Client: A tryptophan on one of the target's strands stands out in this site. The target is a DUF2442 domain-containing protein from Phormidesmis, possibly just one domain of it, and the binder is a nanobody.

Target sequence: MLATKPITTLIESVSYEAKGRCFEISLDNGSKLLVPVDLLVMELWEDGQLKAVPRPTDAQLSTVQVWSGGRSIDIDCIKQNFGLEQLLRAVAS

Starting binder: QVQLQESGGGLVQTGGSLRLSCKASGRTSGVDIMAWSRQAPGKQREFVASILLADDSPYYSGSVKGRFTVSRDNAKETVYLQMNDLKPEDSAVYYCAAEGYWDDPDTLRYFIYWGRGTQVTVSS

Structure prediction before any mutation:
């Protein structure tokens, strides 16, 4: 019987690095992730329709903030959010 | 697929208290977290508090820690935000949220469902 191990690491901080167009994520275990924005699938569902999300600007991406007690990041102005597990999966090629 | 209904907002004096309620209904099986956020006019929506549904572990933003308490009722139908020692800067629309991952772990799509919000106004 395999034991499942819950994720115990949380996002401590996030910032947008415009030069590389990536999010820099610091975890509470001392690790950092660099997540290229272009690896993230950005979708907007309104009224039962998938709508295009225009390529976000540096200003929009710079509003990124830690969400859900460190379990996700949120960019409210473009209505996008990403869970930590989702972010980890995106960078693991 | 998750519907959220907030209640309990209103007008209160500085130093006063309010208790917000959020009832979640619909397809709740994938929800891992219930959370509170707020948005004041001209400001970005900010995280306030959350509760992990597996064990009721709470998390608080620094601005509310020690003054606000997130909890659930025994029937686990309602999540509460007890707000004590309220300040004018706590005035905002408060939103309940239900968060989790979709049933397909191979794609790992995170979701947030938002409520419609309830207004809290703290007068000086």
């Amino acid at each position: 019987m395999l034991a499942t191990k819950p994720i115990t690491t949380l996002i401590e901080s996030v910032s947008y690095e415009a030069k590389g167009r990536c999010f820099e994520i610091s975890l509470d275990n001392g690790s950092k992730l660099l997540v290229p924005v272009d690896l993230l699938v950005m979708e907007l569902w309104e009224d039962g329709q998938l709508k295009a999300v225009p390529r976000p600007t540096d200003a929009q991406l710079s509003t990124v903030q830690v969400w859900s007690g460190g379990r996700s990041i949120d960019i409210d102005c473009i209505k996008q959010n990403f869970g930590l597990e989702q972010l980890l999966r995106a960078v693991a090629s | 697929q998750v519907q959220l209904q907030e209640s309990g907002g209103g007008l209160v004096q500085t130093g006063g208290s309010l208790r917000l309620s959020c009832k979640a209904s619909g397809r709740t099986s994938g929800v891992d977290i219930m959370a509170w956020s707020r948005q004041a006019p001209g400001k970005q929506r900010e995280f306030v508090a959350s509760i992990l549904l597996a064990d009721d572990s709470p998390y608080y933003s620094g601005s509310v820690k020690g003054r606000f308490t997130v909890s659930r009722d025994n029937a686990k139908e309602t999540v509460y935000l007890q707000m004590n020692d309220l300040k004018p800067e706590d005035s905002a629309v408060y939103y309940c949220a239900a968060e989790g991952y979709w049933d397909d772990p191979d794609t790992l799509r995170y979701f947030i469902y938002w409520g419609r919000g309830t207004q809290v106004t703290v007068s000086s």

How do they meet?

Consultant: All structures and binding effects here come from computer prediction, not laboratory testing. Numbering runs sequentially along each chain, without an antibody scheme. That tryptophan, Trp67, lies against the binder's framework residues Ser37, Arg45, Phe47 and Trp114. CDR1 and CDR2 approach the target's Gly69 and Arg71, while CDR3 reaches its Ser68 and the stretch from Asn81 to Arg89. Each candidate makes changes to the template, the best binder so far.

Client: What does Tyr59Trp + Leu108Trp do?

Consultant: Predicted binding is improved, and this becomes the template. Position 59 in CDR2 still rests against the target's Gly69, and position 108 in CDR3 against its Glu85 and Arg89. With the partners unchanged, the broader rings may simply cover more surface, though neither change can be credited alone.

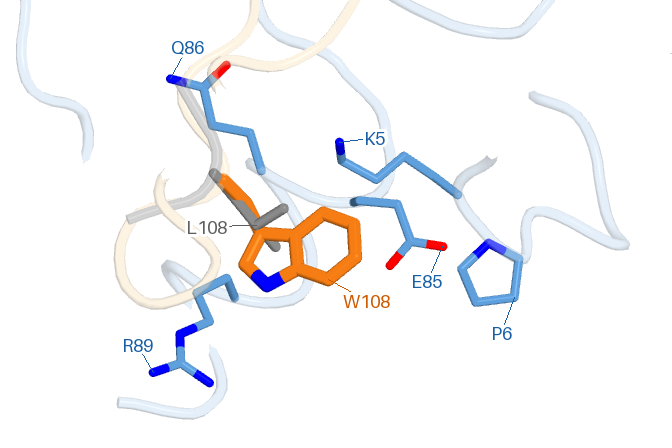
Leu108Trp near the target's Glu85, Gln86 and Arg89, with the old side chain gray, the new one orange and target residues blue. Only one of the repeated predictions is pictured each time, with dashes for its possible hydrogen bonds; some don't hold up in repeat predictions, and the text doesn't count them.

Client: And Asp106Gly + Thr107Ser, in CDR3?

Consultant: Predicted affinity is lower, so neither is kept. Asp106 makes a backbone hydrogen bond to the target's Arg89, and Thr107 grazes that arginine; their replacements make no lasting contact. Glycine could offer the same backbone bond, so added loop flexibility may be the problem.

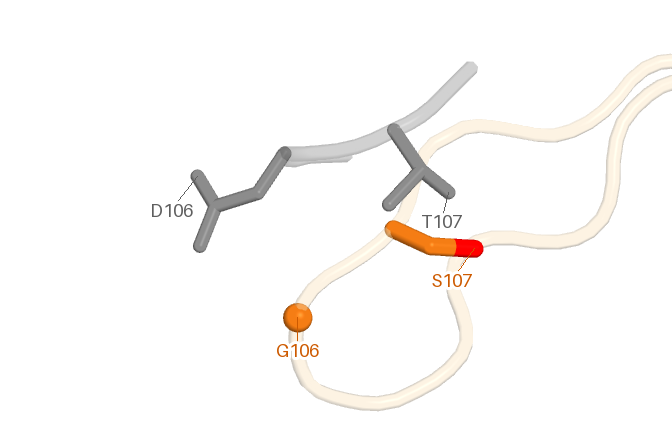
Asp106Gly + Thr107Ser, with the old binder laid onto the new pose and no target residue close enough to draw.

Client: What about Leu52Ile + Tyr110Met?

Consultant: Predicted binding is greatly reduced, and no reliable pose emerges. In the template, Leu52 in CDR2 touches the target's Arg71. Tyr110 in CDR3 lies across its Ser72, Asn81, Phe82 and Gly83, with a backbone hydrogen bond to Gln86. Losing that flat ring seems the likelier cause, since isoleucine resembles leucine.

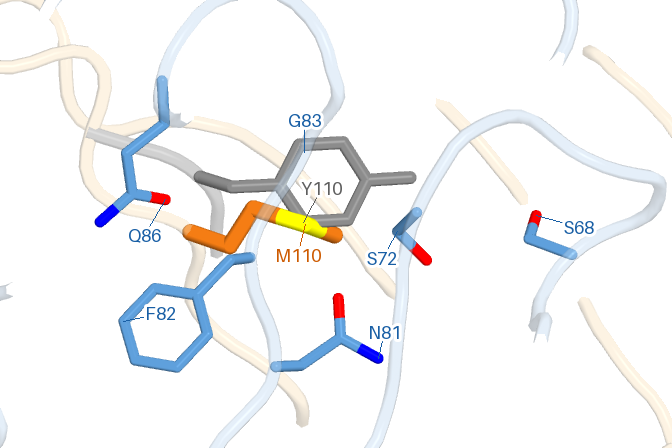
Tyr110Met with the target's Ser68, Ser72, Asn81, Phe82, Gly83 and Gln86.

Client: How does Thr107Ser + Phe111Arg fare?

Consultant: Predicted affinity is much higher, giving a new template. Position 107 goes from grazing the target's Arg89 to grazing its Leu2, and neither residue at 111 holds a steady contact in this comparison. The pose shifts, adding contacts from the binder's Ile33, Gln44 and Arg109 to the target's Ser68, Gln65 and Glu43, respectively. The changed residues' own contacts don't explain the gain.

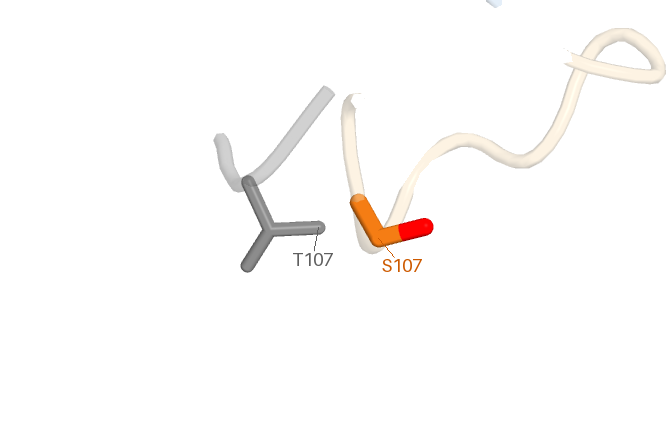
Thr107Ser, with no target residue near enough to be drawn.

Client: What happens with Asp32Ser + Tyr101Leu?

Consultant: Predicted binding is sharply reduced. Position 32 in CDR1 has no stable partner either way. Tyr101 in CDR3 leans on the target's Glu85 and hydrogen-bonds to its backbone, whereas leucine, shorter and without a hydroxyl, does neither. The binder's Tyr110 also loses its bond to the target's Gln86, suggesting a wider loosening of the loop.

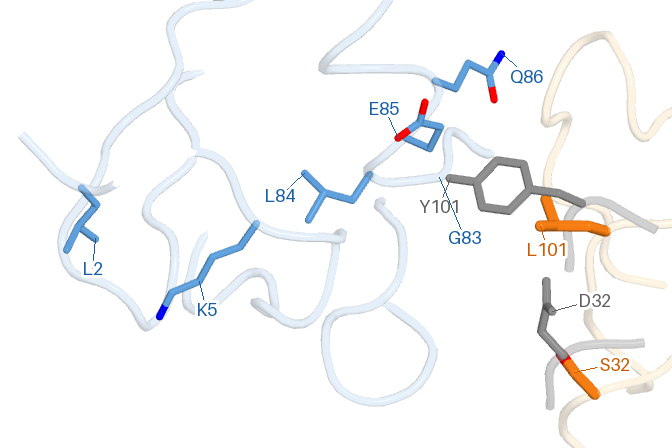
Tyr101Leu + Asp32Ser, with the target's Gly83, Leu84, Glu85 and Gln86.

Client: And Ser50Met + Trp108Phe?

Consultant: Predicted binding is improved, and both are carried into the template. Ser50 in CDR2 has no steady partner, but methionine reaches the target's Ser68, Gly69 and Arg71, plausibly filling a gap with its long, flexible side chain. Phe108 keeps the tryptophan's contact with the target's Arg89 while giving up Leu2 and Glu85. The binder's Tyr101 also gains a hydrogen bond to Glu85.

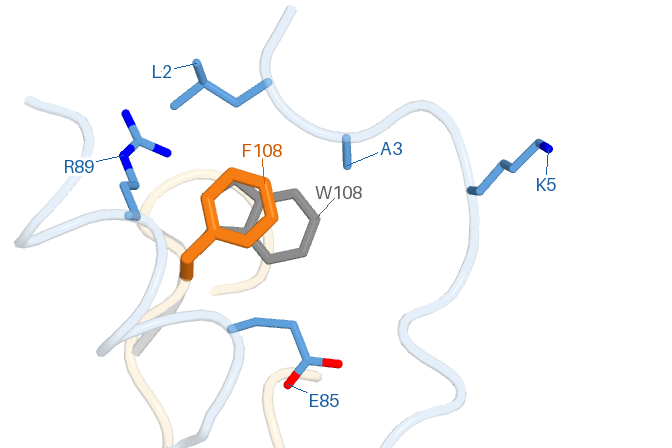
Trp108Phe near the target's Leu2, Glu85 and Arg89.

Client: What comes of Met50Ser + Tyr110Ser?

Consultant: Predicted affinity is far lower. Ser50 only brushes the target's Ser68 and Gly69. Ser110 hydrogen-bonds to the target's Asn81, but loses the tyrosine's bonds to Ser68 and Gln86 and its cover of Ser72 and Gly83. Two small side chains probably leave too much space unfilled.

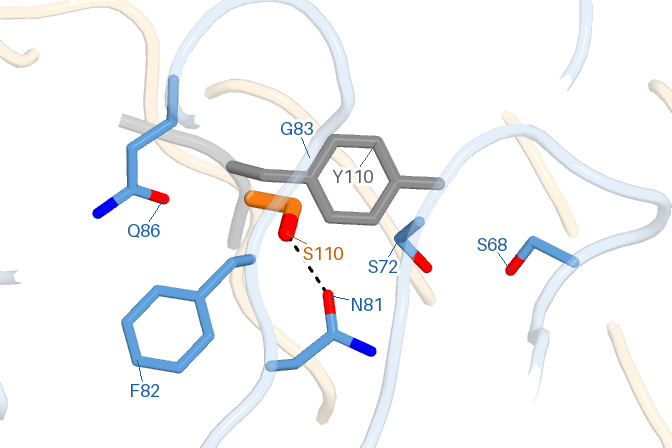
Tyr110Ser among the target's Ser68, Ser72, Asn81, Gly83 and Gln86.

Client: How about Phe108Tyr + Tyr110Arg?

Consultant: Predicted binding is reduced. Tyr108 meets the target's Arg89 just as phenylalanine does, but of Tyr110's partners, arginine retains only Gly83. The binder's Tyr101 also loses its backbone bond to the target's Glu85. A long, charged side chain appears to be a poor stand-in for the ring at 110.

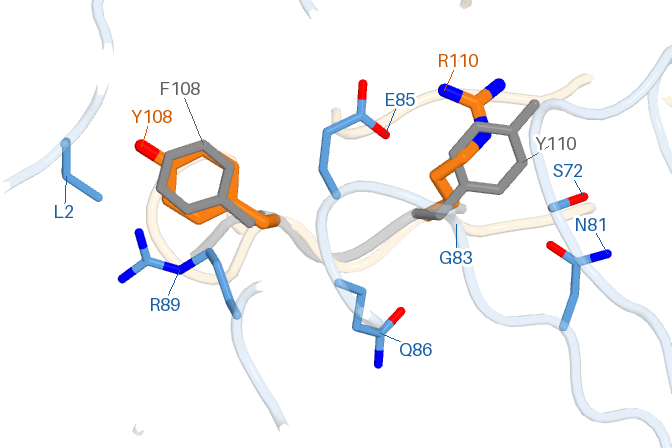
Tyr110Arg + Phe108Tyr beside the target's Ser72, Asn81, Gly83 and Arg89.

Client: What does Leu52Gln + Glu99Leu give?

Consultant: Much lower predicted affinity, with no dependable placement of the binder. The template's Glu99, in CDR3, hydrogen-bonds to the target's Ser68, which a leucine side chain cannot do. Glutamine meanwhile puts a polar group where Leu52 rests against the target's Arg71. Either could be responsible.

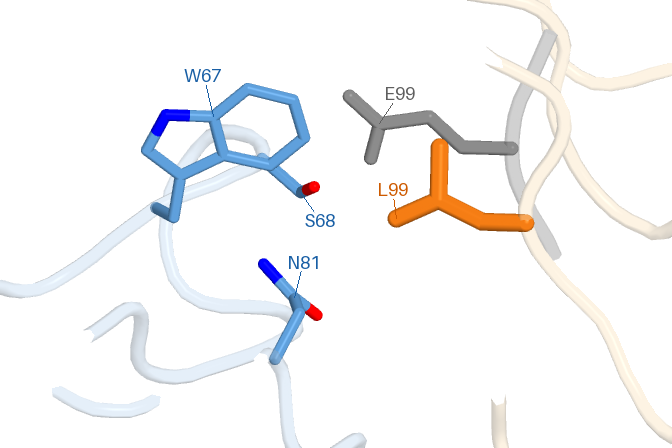
Glu99Leu near the target's Trp67, Ser68 and Asn81.

Client: And Glu99Met + Asp106Leu?

Consultant: Predicted binding is again heavily reduced, and the pose is uncertain. Asp106 has no steady target partner in this template, while methionine removes the carboxylate that bonds to the target's Ser68. Both hydrophobic replacements at 99 fare badly, which suggests that this polar contact matters, although each comes with another change.

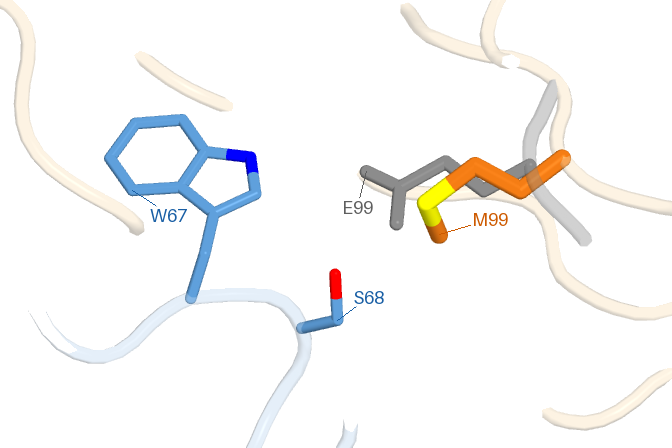
Glu99Met laid onto the earlier design's pose, beside the target's Trp67 and Ser68.

Client: What about Leu52Ile + Phe108Gln?

Consultant: Predicted binding is essentially unchanged, and the template stays. Ile52 has a fainter contact with the target's Arg71 than leucine does. Gln108 still lies along the target's Arg89 and adds a backbone hydrogen bond to it, so a ring seems optional here. Tolerance of Ile52 also points to Tyr110Met as the trouble in their earlier pairing.

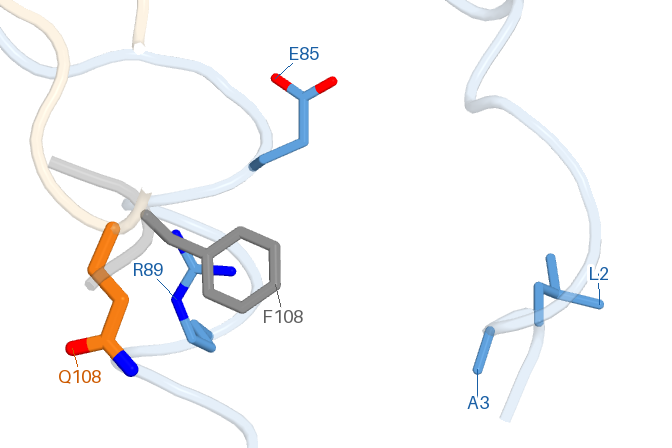
Phe108Gln near the target's Leu2, Ala3, Glu85 and Arg89.

Client: How does Tyr101Leu + Ser107Ala turn out?

Consultant: Predicted affinity is markedly lower. Position 107 stays clear of the target with either residue. Leu101 just skims the target's Glu85, losing the tyrosine's hydrogen bonds to that residue and to the Leu84 backbone. The binder's Tyr110 again lets go of the target's Gln86. The repeated pattern implicates the loss of Tyr101.

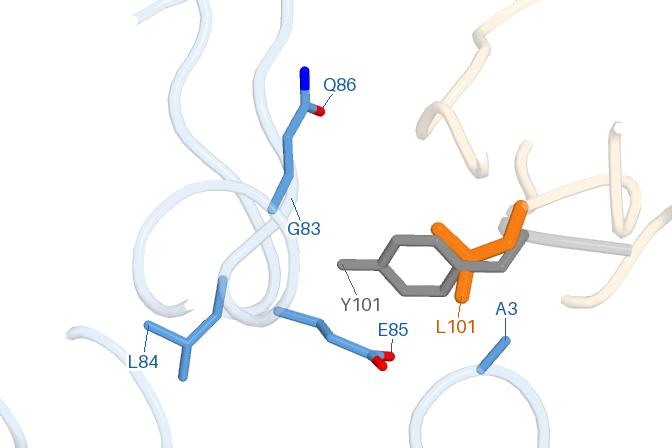
Tyr101Leu with the target's Gly83, Leu84, Glu85 and Gln86.

Client: And Leu52Ala + Phe108Pro?

Consultant: Here predicted binding is reduced. Alanine no longer reaches the target's Arg71, and the binder's nearby Met50 loses touch with the target's Ser68 and Gly69. Proline maintains contact with the target's Arg89 but restricts the backbone. Thinner packing in CDR2 or a constrained CDR3 could each account for the result.

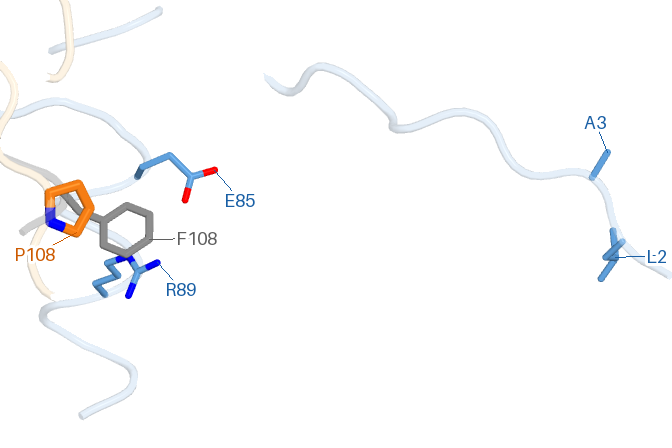
Phe108Pro near the target's Leu2, Glu85 and Arg89.

Client: What follows from Tyr110Asp + Ile112Leu?

Consultant: Predicted affinity is far lower, and the binder finds no convincing pose. In the template both CDR3 residues touch the target's Asn81. Leucine is a modest change from isoleucine, whereas aspartate puts a short, charged group where a ring spans the target's Ser72, Asn81 and Gly83. That is probably the greater disruption.

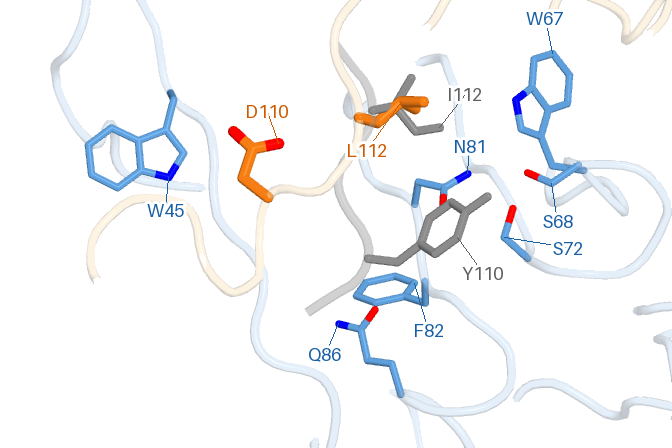
Tyr110Asp + Ile112Leu laid onto the earlier design's pose, with the target's Ser68, Ser72, Asn81 and Gln86.

Client: What about Ile33Tyr + Trp59Phe?

Consultant: Predicted binding is strongly reduced. Tyr33 in CDR1 lies against the target's Arg71, which isoleucine only grazes, and Phe59 still meets its Gly69. However, the binder's Leu52 loses Arg71 and Met50 loses Gly69. The tyrosine may crowd its neighbors, or the smaller ring at 59 may support them less well.

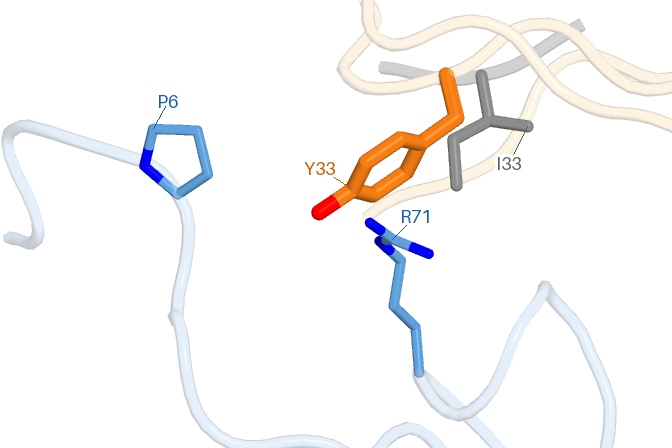
Ile33Tyr beside the target's Pro6 and Arg71.

Client: And Leu52Lys + Tyr101Lys?

Consultant: Predicted affinity is much lower. Lys52 makes only glancing contact with the target's Arg71, a like charge. Lys101 forms a salt bridge with the target's Glu85, but the tyrosine's bonds to the Leu84 and Glu85 backbone disappear, as do the binder's Tyr110 contacts with the target's Ser68 and Ser72. The new charge pair apparently cannot offset these losses.

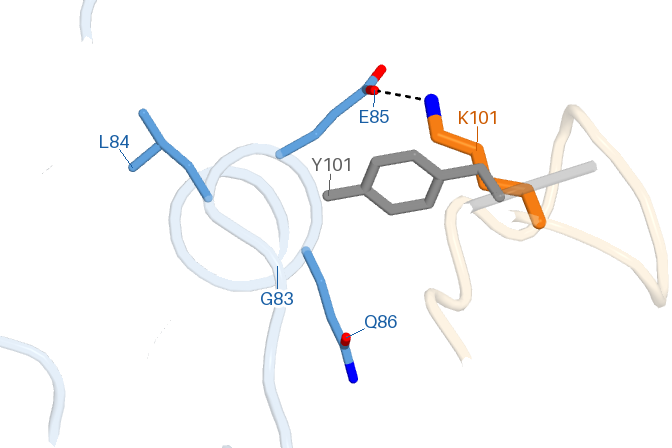
Tyr101Lys with the target's Gly83, Leu84, Glu85 and Gln86.

Client: How does Trp59Ser + Arg111Tyr do?

Consultant: Predicted binding is greatly reduced. Serine falls short of the target's Gly69, which tryptophan covers. In this template Arg111 forms a salt bridge with the target's Glu43, and neutral tyrosine finds no lasting partner. Both positions lose their hold, so the cost cannot be assigned to one.

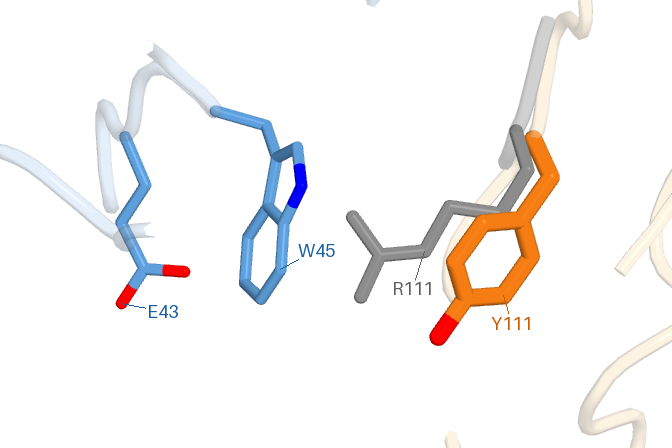
Arg111Tyr near the target's Glu43 and Trp45.

Client: And Met50Ser + Trp59Tyr?

Consultant: Predicted affinity is far lower with these starting residues restored. Serine gives up methionine's contact with the target's Arg71 and scarcely reaches Ser68 and Gly69, while Tyr59 still touches Gly69. Glycine has no side chain, so this patch probably needs bulk from the binder to fill it.

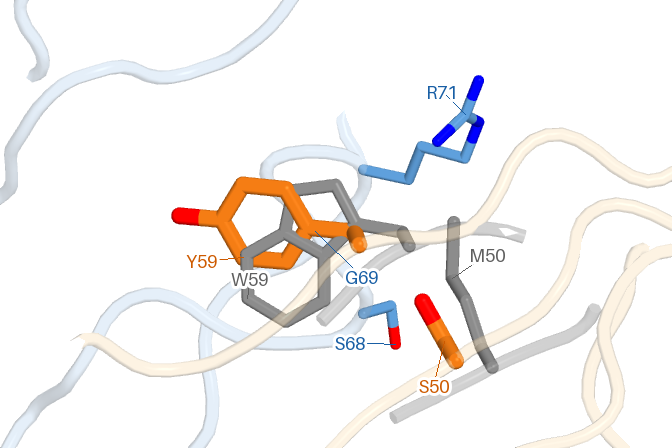
Met50Ser + Trp59Tyr around the target's Ser68, Gly69 and Arg71.

Client: Which design is best overall?

Consultant: The template reached with Ser50Met + Trp108Phe. Relative to the start it carries Ser50Met + Tyr59Trp + Thr107Ser + Leu108Phe + Phe111Arg. Its predicted affinity is much higher, and its interface is modelled with confidence.

Final binder: QVQLQESGGGLVQTGGSLRLSCKASGRTSGVDIMAWSRQAPGKQREFVAMILLADDSPWYSGSVKGRFTVSRDNAKETVYLQMNDLKPEDSAVYYCAAEGYWDDPDSFRYRIYWGRGTQVTVSS

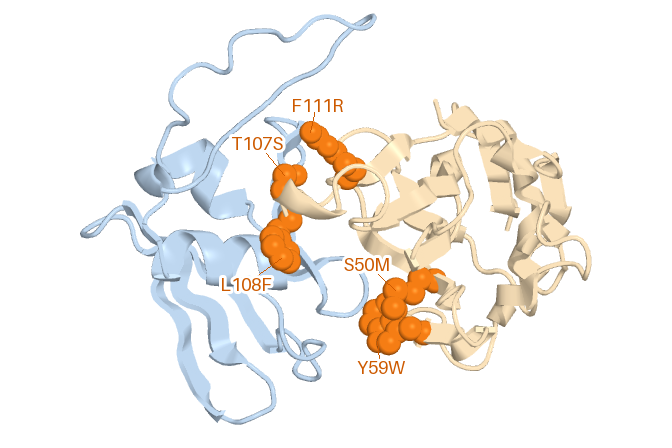
The whole final complex, with the target pale blue, the binder pale orange and side chains that differ from the start as orange spheres.

Client: What does this target want from a binder?

Consultant: The predictions favor a CDR3 with Tyr110 lying across the target's Ser72, Asn81 and Gly83, Tyr101 hydrogen-bonding at its Leu84 and Glu85, and Glu99 bonding to its Ser68. They also favor a positive Arg111 opposite the target's Glu43. In CDR2, the preference is for bulky Met50 and Trp59 over the target's Gly69, with leucine or isoleucine at 52 beside its Arg71. Position 108, against the target's Arg89, appears more forgiving, accepting a ring or glutamine. The framework contacts around the target's Trp67 persist in the final design, but no candidate tests those positions.

The predictions argue against replacing Tyr101 or Tyr110, putting a hydrophobic residue at 99, shrinking 50 or 59, and possibly adding a large ring at 33. Because all changes come in pairs, these preferences for individual positions remain inferences.